Side-chain changes in a minibinder against an Oscillibacter DUF3848 domain-containing protein

The binder covers a mostly helical surface of its target, a DUF3848 domain-containing protein from Oscillibacter, where aromatic and small nonpolar residues lie beside an acidic tail. All structures and binding effects described here are a computational model's predictions, not measurements.

Target sequence: MAWTAVHEKLLEKVNQEMDVYARSMWDLPGHAVFGKADEIAAMGFCCNQLVGHLHDYSMKSVELLLQYEKPLETVCCHWMAEQGVDLEAEFDHVFREWGYEEPESGMDVPGMS

Starting binder, 85 residues: GRSREELIEELLELAREKAREALRRFGRAYRVVATDSRGKRYEAYASSRRQARALIYVLAIVSGLSSEDISDFVRRAYIGILRKP

Modelled complex:
């Protein structure tokens, strides 16, 4: 898919939305930010996915997203709704993690990212 | 008003308290190390791998990193497992 002026508009809007979102955290007490850490992580993940794959989106999809006041939040809300349906996979991941992790001391060890 | 750095300190201390409890009660906690594009190093502790991953994004976003810098920050972050000796 060719990169167009519409793609650039969406990228700018998403970046501005994330900046406003980040600034909104600066006025919250630490416990409030900590309490919404999963939501913040979902926003960050969706931002990375949207920005990283934006060049693959059709002009029609980009124009649709541009119609929303907060396209990033819109994508994130839809993504979280789909992820919340698969609780069984989340439990399986937890048990797999416990069963396959190697013991380590209290020293630094590089993690998977 | 409170500075961005003070907010980060509050977040890290809250997470550390939960990590200390997890290590004491369950024998396991997690350590996060991340470095931004300007070389600033962040160290955090988390009670679970999920919380560790969430903290990476929280640190990046609260620090005000650009979308591109957030992606790099997350990609280069390390999560290590801490266990009782």
């Amino acid at each position: 898919m060719a990169w167009t002026a519409v793609h650039e508009k969406l990228l700018e809007k998403v970046n501005q939305e994330m900046d406003v979102y980040a600034r909104s955290m600066w006025d919250l007490p630490g416990h409030a930010v900590f309490g919404k850490a999963d939501e913040i992580a979902a926003m960050g993940f969706c931002c990375n996915q949207l920005v990283g794959h934006l060049h693959d989106y059709s002009m029609k999809s980009v124009e649709l997203l541009l119609q929303y006041e907060k396209p990033l939040e819109t994508v994130c809300c839809h993504w979280m709704a789909e992820q919340g349906v698969d609780l069984e996979a989340e439990f399986d991941h937890v048990f797999r993690e416990w069963g396959y992790e190697e013991p380590e001391s209290g020293m630094d060890v590089p993690g998977m990212s | 008003g409170r500075s961005r750095e003070e907010l980060i300190e509050e977040l890290l201390e809250l997470a550390r308290e939960k990590a200390r409890e997890a290590l004491r009660r369950f024998g396991r906690a997690y350590r996060v190390v991340a470095t931004d594009s300007r070389g600033k190093r962040y160290e955090a502790y988390a009670s679970s791998r999920r919380q560790a991953r969430a903290l990476i994004y929280v640190l990046a976003i609260v620090s005000g990193l650009s979308s591109e810098d957030i992606s790099d920050f997350v990609r280069r972050a390390y999560i290590g497992i801490l266990r009782k000796p």

In the starting model, the binder's first helix lies against target W26, G30 and F34, and its second crosses target A37, I40 and A41. Its third helix reaches target N15, while its strands meet the tail. Every change is made in the binder, on the best design so far.

The first variant changes R to N at position 31, a strand residue with no steady target contact. The predicted effect is neutral, and the change is dropped. Asparagine makes no lasting contact either, so the positive charge seems dispensable.

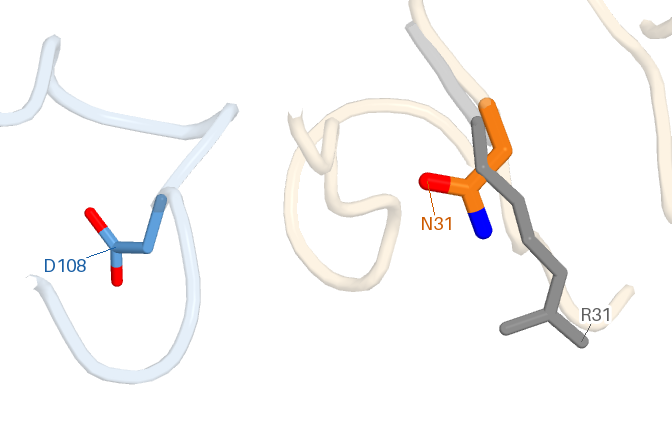
R to N at binder position 31 near target D108, with the old side chain gray, the new one orange and target residues blue. Here and below, any dashes link polar atoms that lie close in one sampled model; some don't hold up in repeat predictions, and the text doesn't count them.

Next come L to F at position 7, which packs against target W26, and R to Y at position 28, which forms a salt bridge with target E101. The pair is expected to hurt greatly and is discarded. The model cannot place this binder reliably. Either crowding by the new ring at 7 or loss of the charge pair could be responsible.

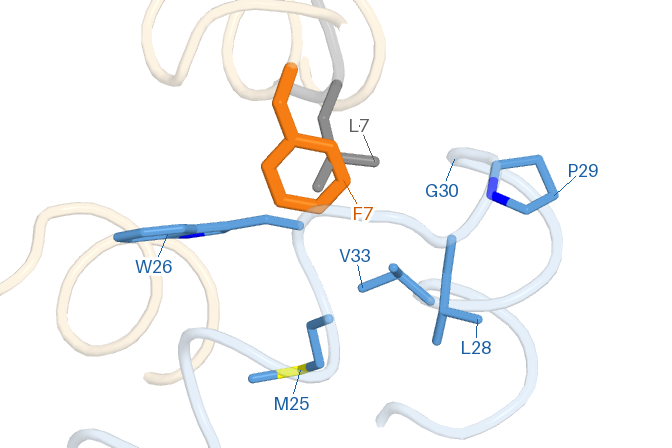
L to F at position 7, with target M25, W26, L28, P29, G30 and V33.

Another variant combines L to F at position 11 with V to A at position 62. Binder L11 rests on target G30, V33 and F34, while the backbone of binder V62 hydrogen-bonds to target W26. The predicted effect is strongly negative, and neither change is kept. No dependable binding arrangement emerges. Alanine retains the backbone groups, so a cavity at 62 or excess bulk at 11 is a likelier cause.

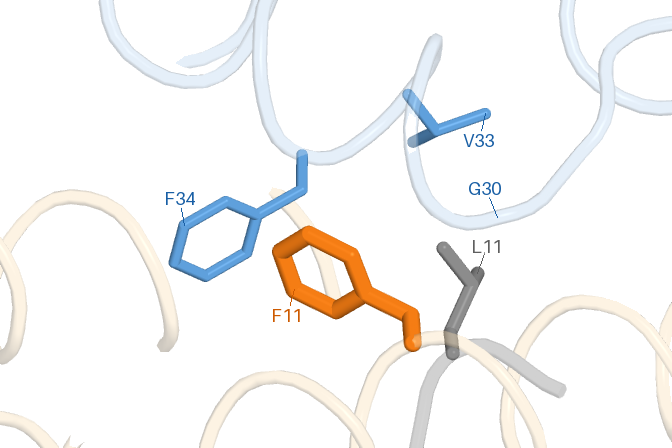
L to F at position 11, with target G30, V33 and F34.

Position 7, whose leucine lies against target W26, then changes alone, from L to Y. This is predicted to be highly deleterious, and leucine stays. As in the phenylalanine variant, the binder's placement is uncertain, suggesting that a rigid ring fits poorly where a branched aliphatic chain sits.

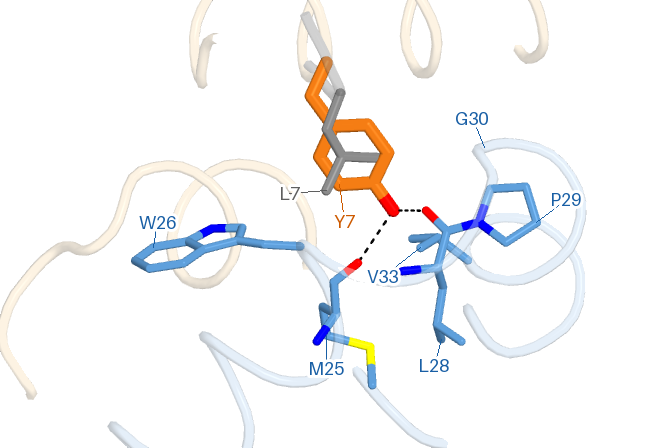
L to Y at position 7, with target M25, W26, L28, P29, G30 and V33.

The changes A to K at position 15 and K to M at position 18 replace first-helix residues that both touch target F34. Together they are expected to hurt severely and are rejected. The model finds no convincing complex. A long, charged lysine may not fit the space alanine occupies, although the methionine could also contribute.

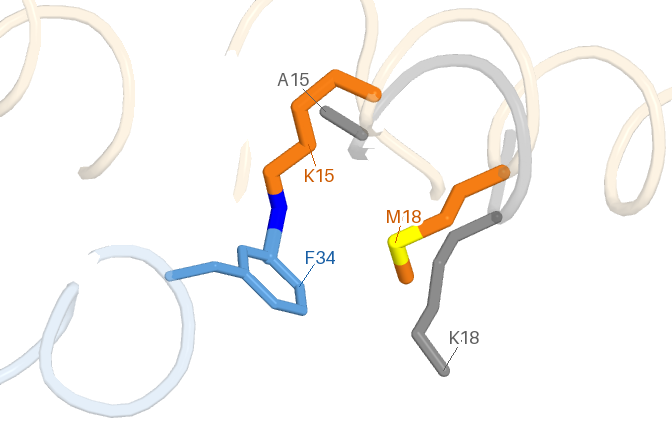
A to K at position 15 and K to M at position 18, with target F34.

In the third strand, G to E at position 80 replaces a glycine that only grazes target E104. The change is predicted to be neutral, so glycine remains. The binder shifts and the glutamate finds no steady partner, which may explain why an added negative charge is tolerated near the acidic tail.

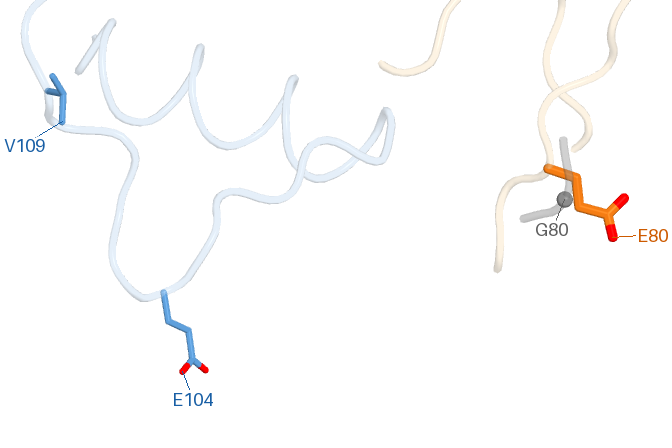
G to E at position 80, with target E104 and V109.

Y to N at position 57 is paired with L to S at position 82. The tyrosine lies across target A41, G44 and F45, and the leucine touches target G106. The predicted effect is sharply negative, and both are set aside. Binder N57 reaches only target A41, and binder S82 has no stable contact. The binder moves, gaining some packing elsewhere, but its K18 and Q51 leave target F34 and its A54 leaves target A37. Small target residues probably leave a shallow surface that a broad ring covers well, though the two changes are not separated.

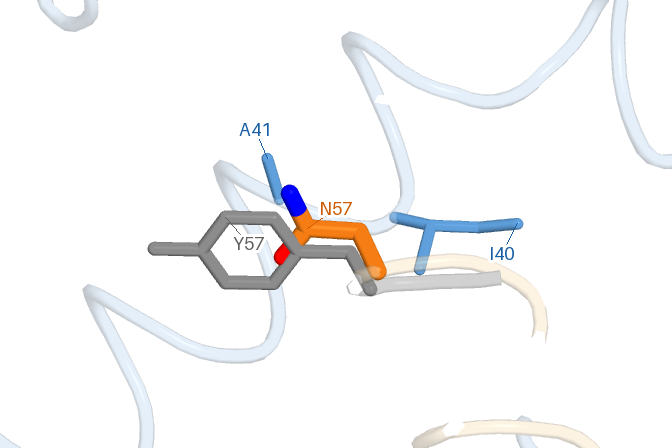
Y to N at position 57, with target I40 and A41 and the old binder laid onto the new pose.

Position 80, in faint contact with target E104, next changes from G to A. This is expected to make little difference and is not retained. The alanine just brushes target E101, and binder R28 picks up target W98. Like glutamate, alanine appears to find little to grip here.

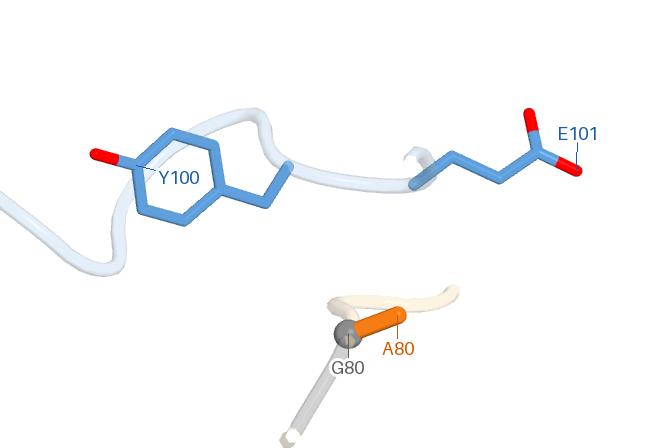
G to A at position 80, with target Y100 and E101 and the old binder superimposed on the new pose.

The following variant changes R to L at position 4, which leans on target W26, and I to Y at position 79, which has no steady target contact. The pair is predicted to be deleterious and is dropped. Binder L4 still touches target W26, but binder L7 no longer does, and the tyrosine gains no partner. Arginine may suit the tryptophan ring better, or the tyrosine may disturb the binder's strand.

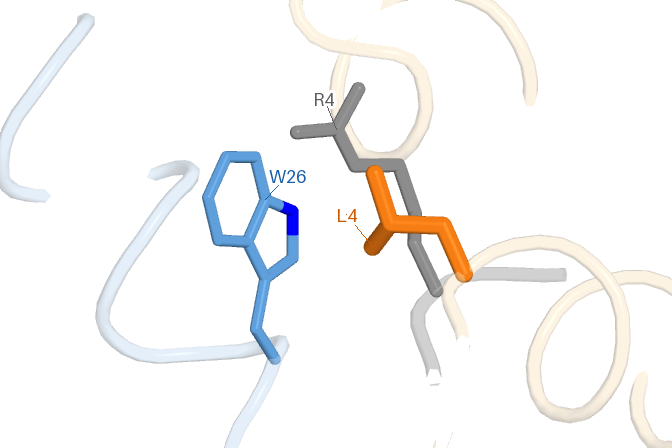
R to L at position 4, with target W26.

R to A at position 49 removes a side chain salt-bridged to target E101, and I to L at position 79 alters one without a regular target partner. The predicted effect is negligible, so neither is adopted. Neither new residue holds a contact, and a shift brings binder L14 onto target G30. The salt bridge seems expendable, perhaps because exposed charge pairs compete with water.

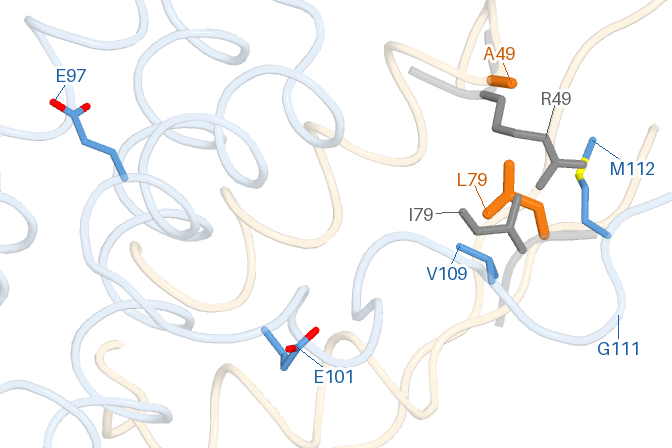
I to L at position 79 and R to A at position 49, with target E97, E101, V109, G111 and M112.

At position 82, where leucine meets target G106, the change is L to I. It is predicted to be neutral, and leucine stays. Isoleucine loses the contact at no evident cost, which points toward position 57 as the main cause of the earlier result with N57 and S82.

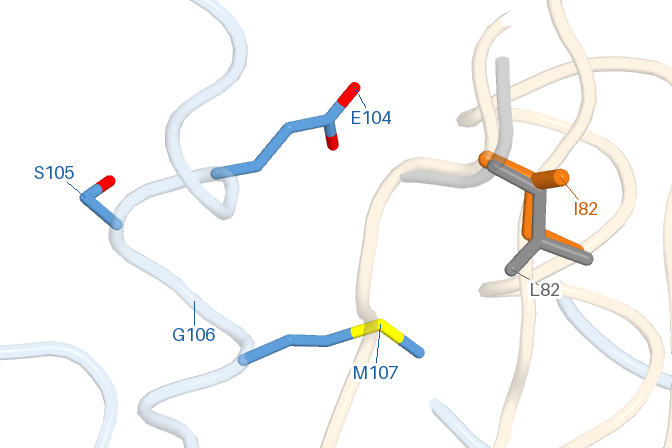
L to I at position 82, with target E104, S105, G106 and M107.

In the third helix, I to M at position 70 replaces a residue that scarcely reaches target M18 and N48. The change is expected to help, and this variant becomes the best design so far. Methionine settles against target G44, C47 and N48. Its longer, flexible, unbranched chain probably fills space that isoleucine leaves open.

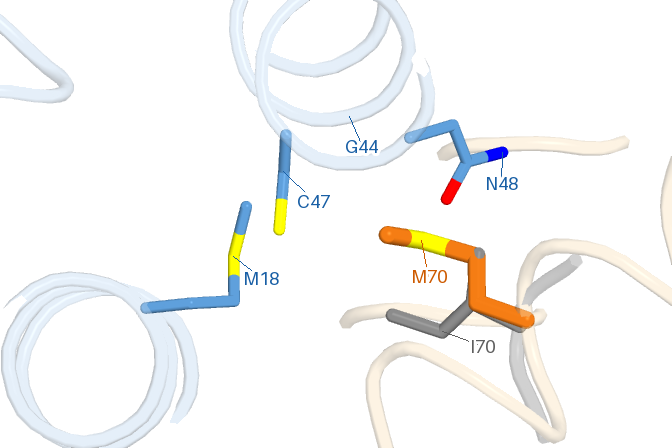
I to M at position 70, with target M18, G44, C47 and N48.

With binder M70 in place, L to F at position 23 enlarges a first-helix residue lacking steady target contact. The predicted effect is neutral, and the change is left out. The phenylalanine and binder Y45 both meet target M112, while binder L82 and R83 also gain contacts along the tail. A flexible tail may offer little net return for being held.

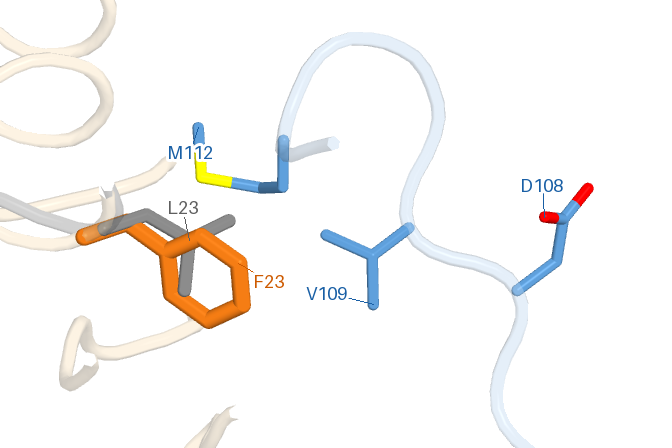
L to F at position 23, with target D108, V109 and M112.

R to Y at position 4, beside target W26, comes with A to Q at position 19, which makes no consistent target contact. The combination is expected to hurt and is discarded. Tyrosine keeps the contact with target W26, and glutamine adds none. The binder shifts, its L14 gaining target G30 and its M70 losing target N48. Both replacements of binder R4 are consistent with a preference for arginine, but each comes with a second change.

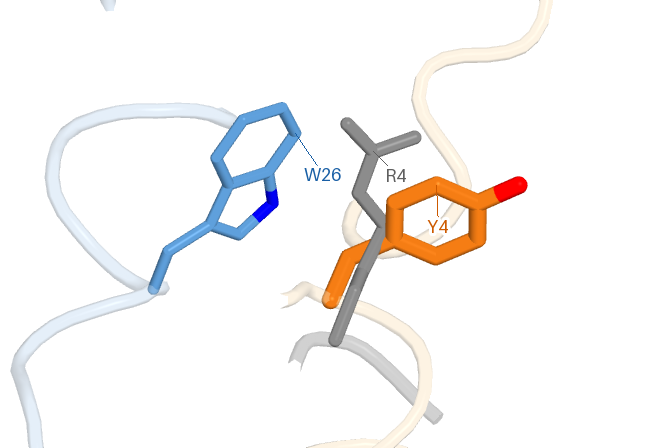
R to Y at position 4, with target W26.

The next variant changes R to E at position 53, which has no stable target contact, and S to T at position 67, which hydrogen-bonds to target N15. The predicted effect is positive, and both changes enter the best design so far. Threonine preserves the hydrogen bond and also packs against target N15, M18 and C47, while glutamate merely skims target W98. As the binder shifts, its I61 gains target Y21 and its V74 gains target W98, though its M70 releases target N48. Threonine's extra methyl group is a plausible source of the gain, but the charge reversal may share in it.

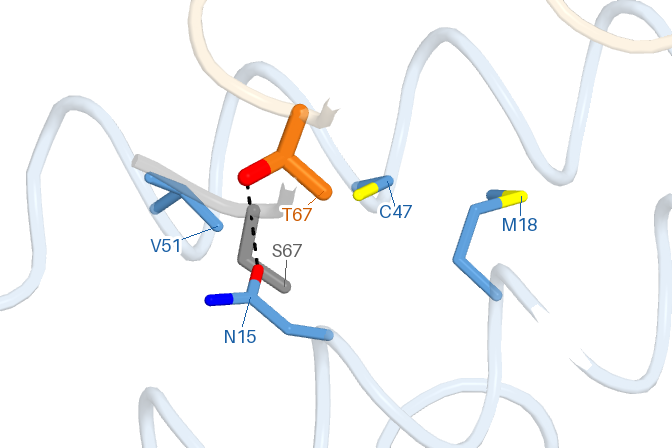
S to T at position 67, with target N15, M18, C47 and V51.

On this background, Y to E at position 78 replaces a tyrosine that initially touched target P110 but now has no steady partner. The change is predicted to be neutral and is not kept. Glutamate also stays clear of the target, and binder V74 slips off target W98, suggesting that this contact matters little.

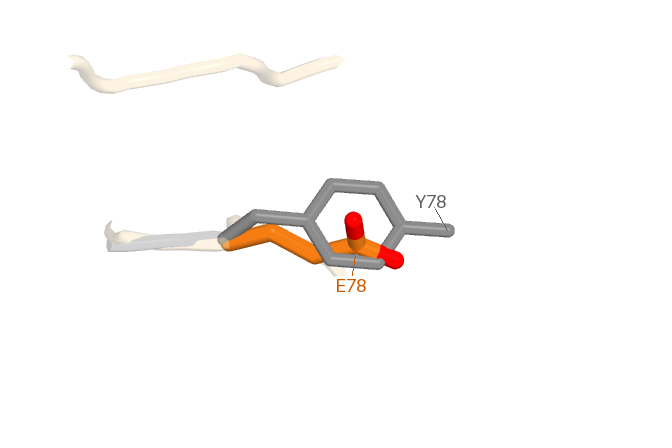
Y to E at position 78, with the old binder laid onto the new pose and no target residue close enough to draw.

Position 31, still without lasting target contact, changes from R to V. Little effect is expected, and arginine remains. Valine makes no contact, and a shift separates binder I61 from target Y21 and binder V74 from target W98. As with asparagine, the position appears to lie outside the interface.

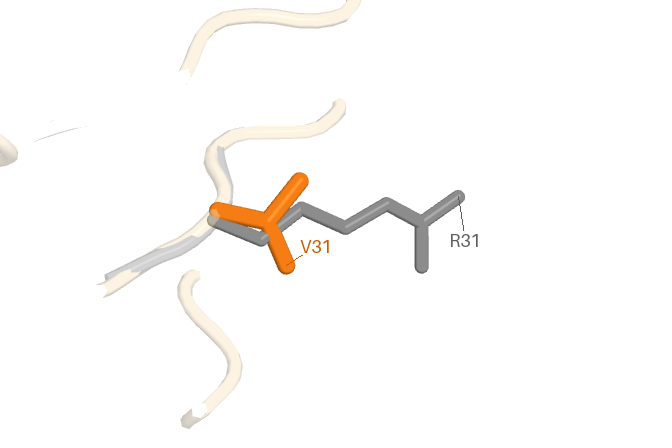
R to V at position 31, with the old binder superimposed on the new pose and no target residue within drawing range.

In the second helix, R to T at position 49 accompanies A to M at position 54. The arginine now rests on target Y100, and the alanine on target A37. The predicted effect is strongly negative, and the pair is rejected. Threonine hydrogen-bonds to target E97, and methionine spreads over target A37, D38 and A41. The displaced binder gains contacts around target H93, E97 and W98, but its Q51 leaves target F34 and its V74 leaves target W98. Since alanine at 49 is tolerated in an earlier design, methionine wedging the helices apart is the likelier explanation.

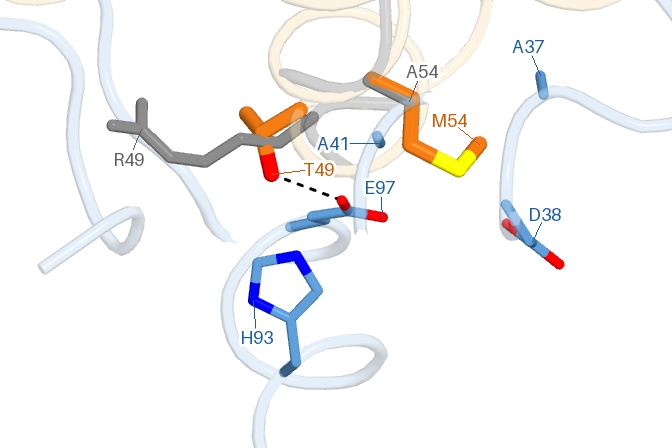
R to T at position 49 and A to M at position 54, with target A37, D38, A41, H93 and E97 and the old binder laid onto the new pose.

The best design overall carries I to M at position 70, R to E at position 53 and S to T at position 67. It is predicted to bind better than the starting design, with a confidently modelled interface.

Final sequence: GRSREELIEELLELAREKAREALRRFGRAYRVVATDSRGKRYEAYASSRRQAEALIYVLAIVSGLSTEDMSDFVRRAYIGILRKP

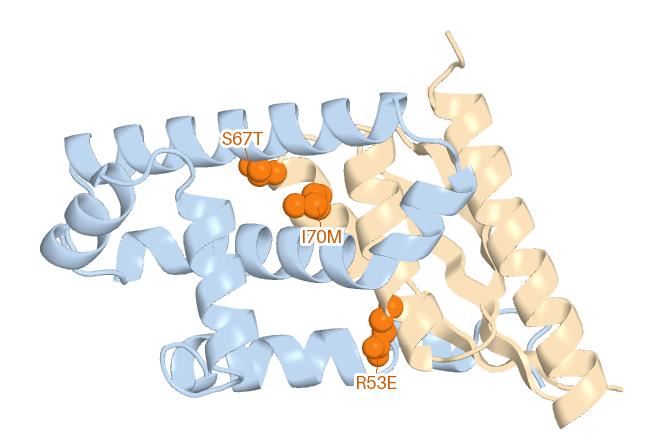
The final complex, with the target pale blue, the binder pale orange and side chains that differ from the start shown as orange spheres.

The predictions favor a binder that fits closely against the target's helices. Around target W26, G30 and F34, they favor leucine at binder position 7 and, less certainly because the changes are paired, R4, L11, A15, K18 and V62. Over target A37 to F45, they point to a small residue at binder position 54 and a broad aromatic at 57. The room for improvement lies near target N15, M18, G44 and C47, which suit a flexible nonpolar chain at binder position 70 and probably a hydroxyl with an adjoining methyl at 67, tested only alongside binder E53. They argue against aromatic rings at binder position 7, and probably against added bulk at 11, 15 and 54 or shrinking 57. Extra contacts with the far end of the target's tail bring no predicted benefit.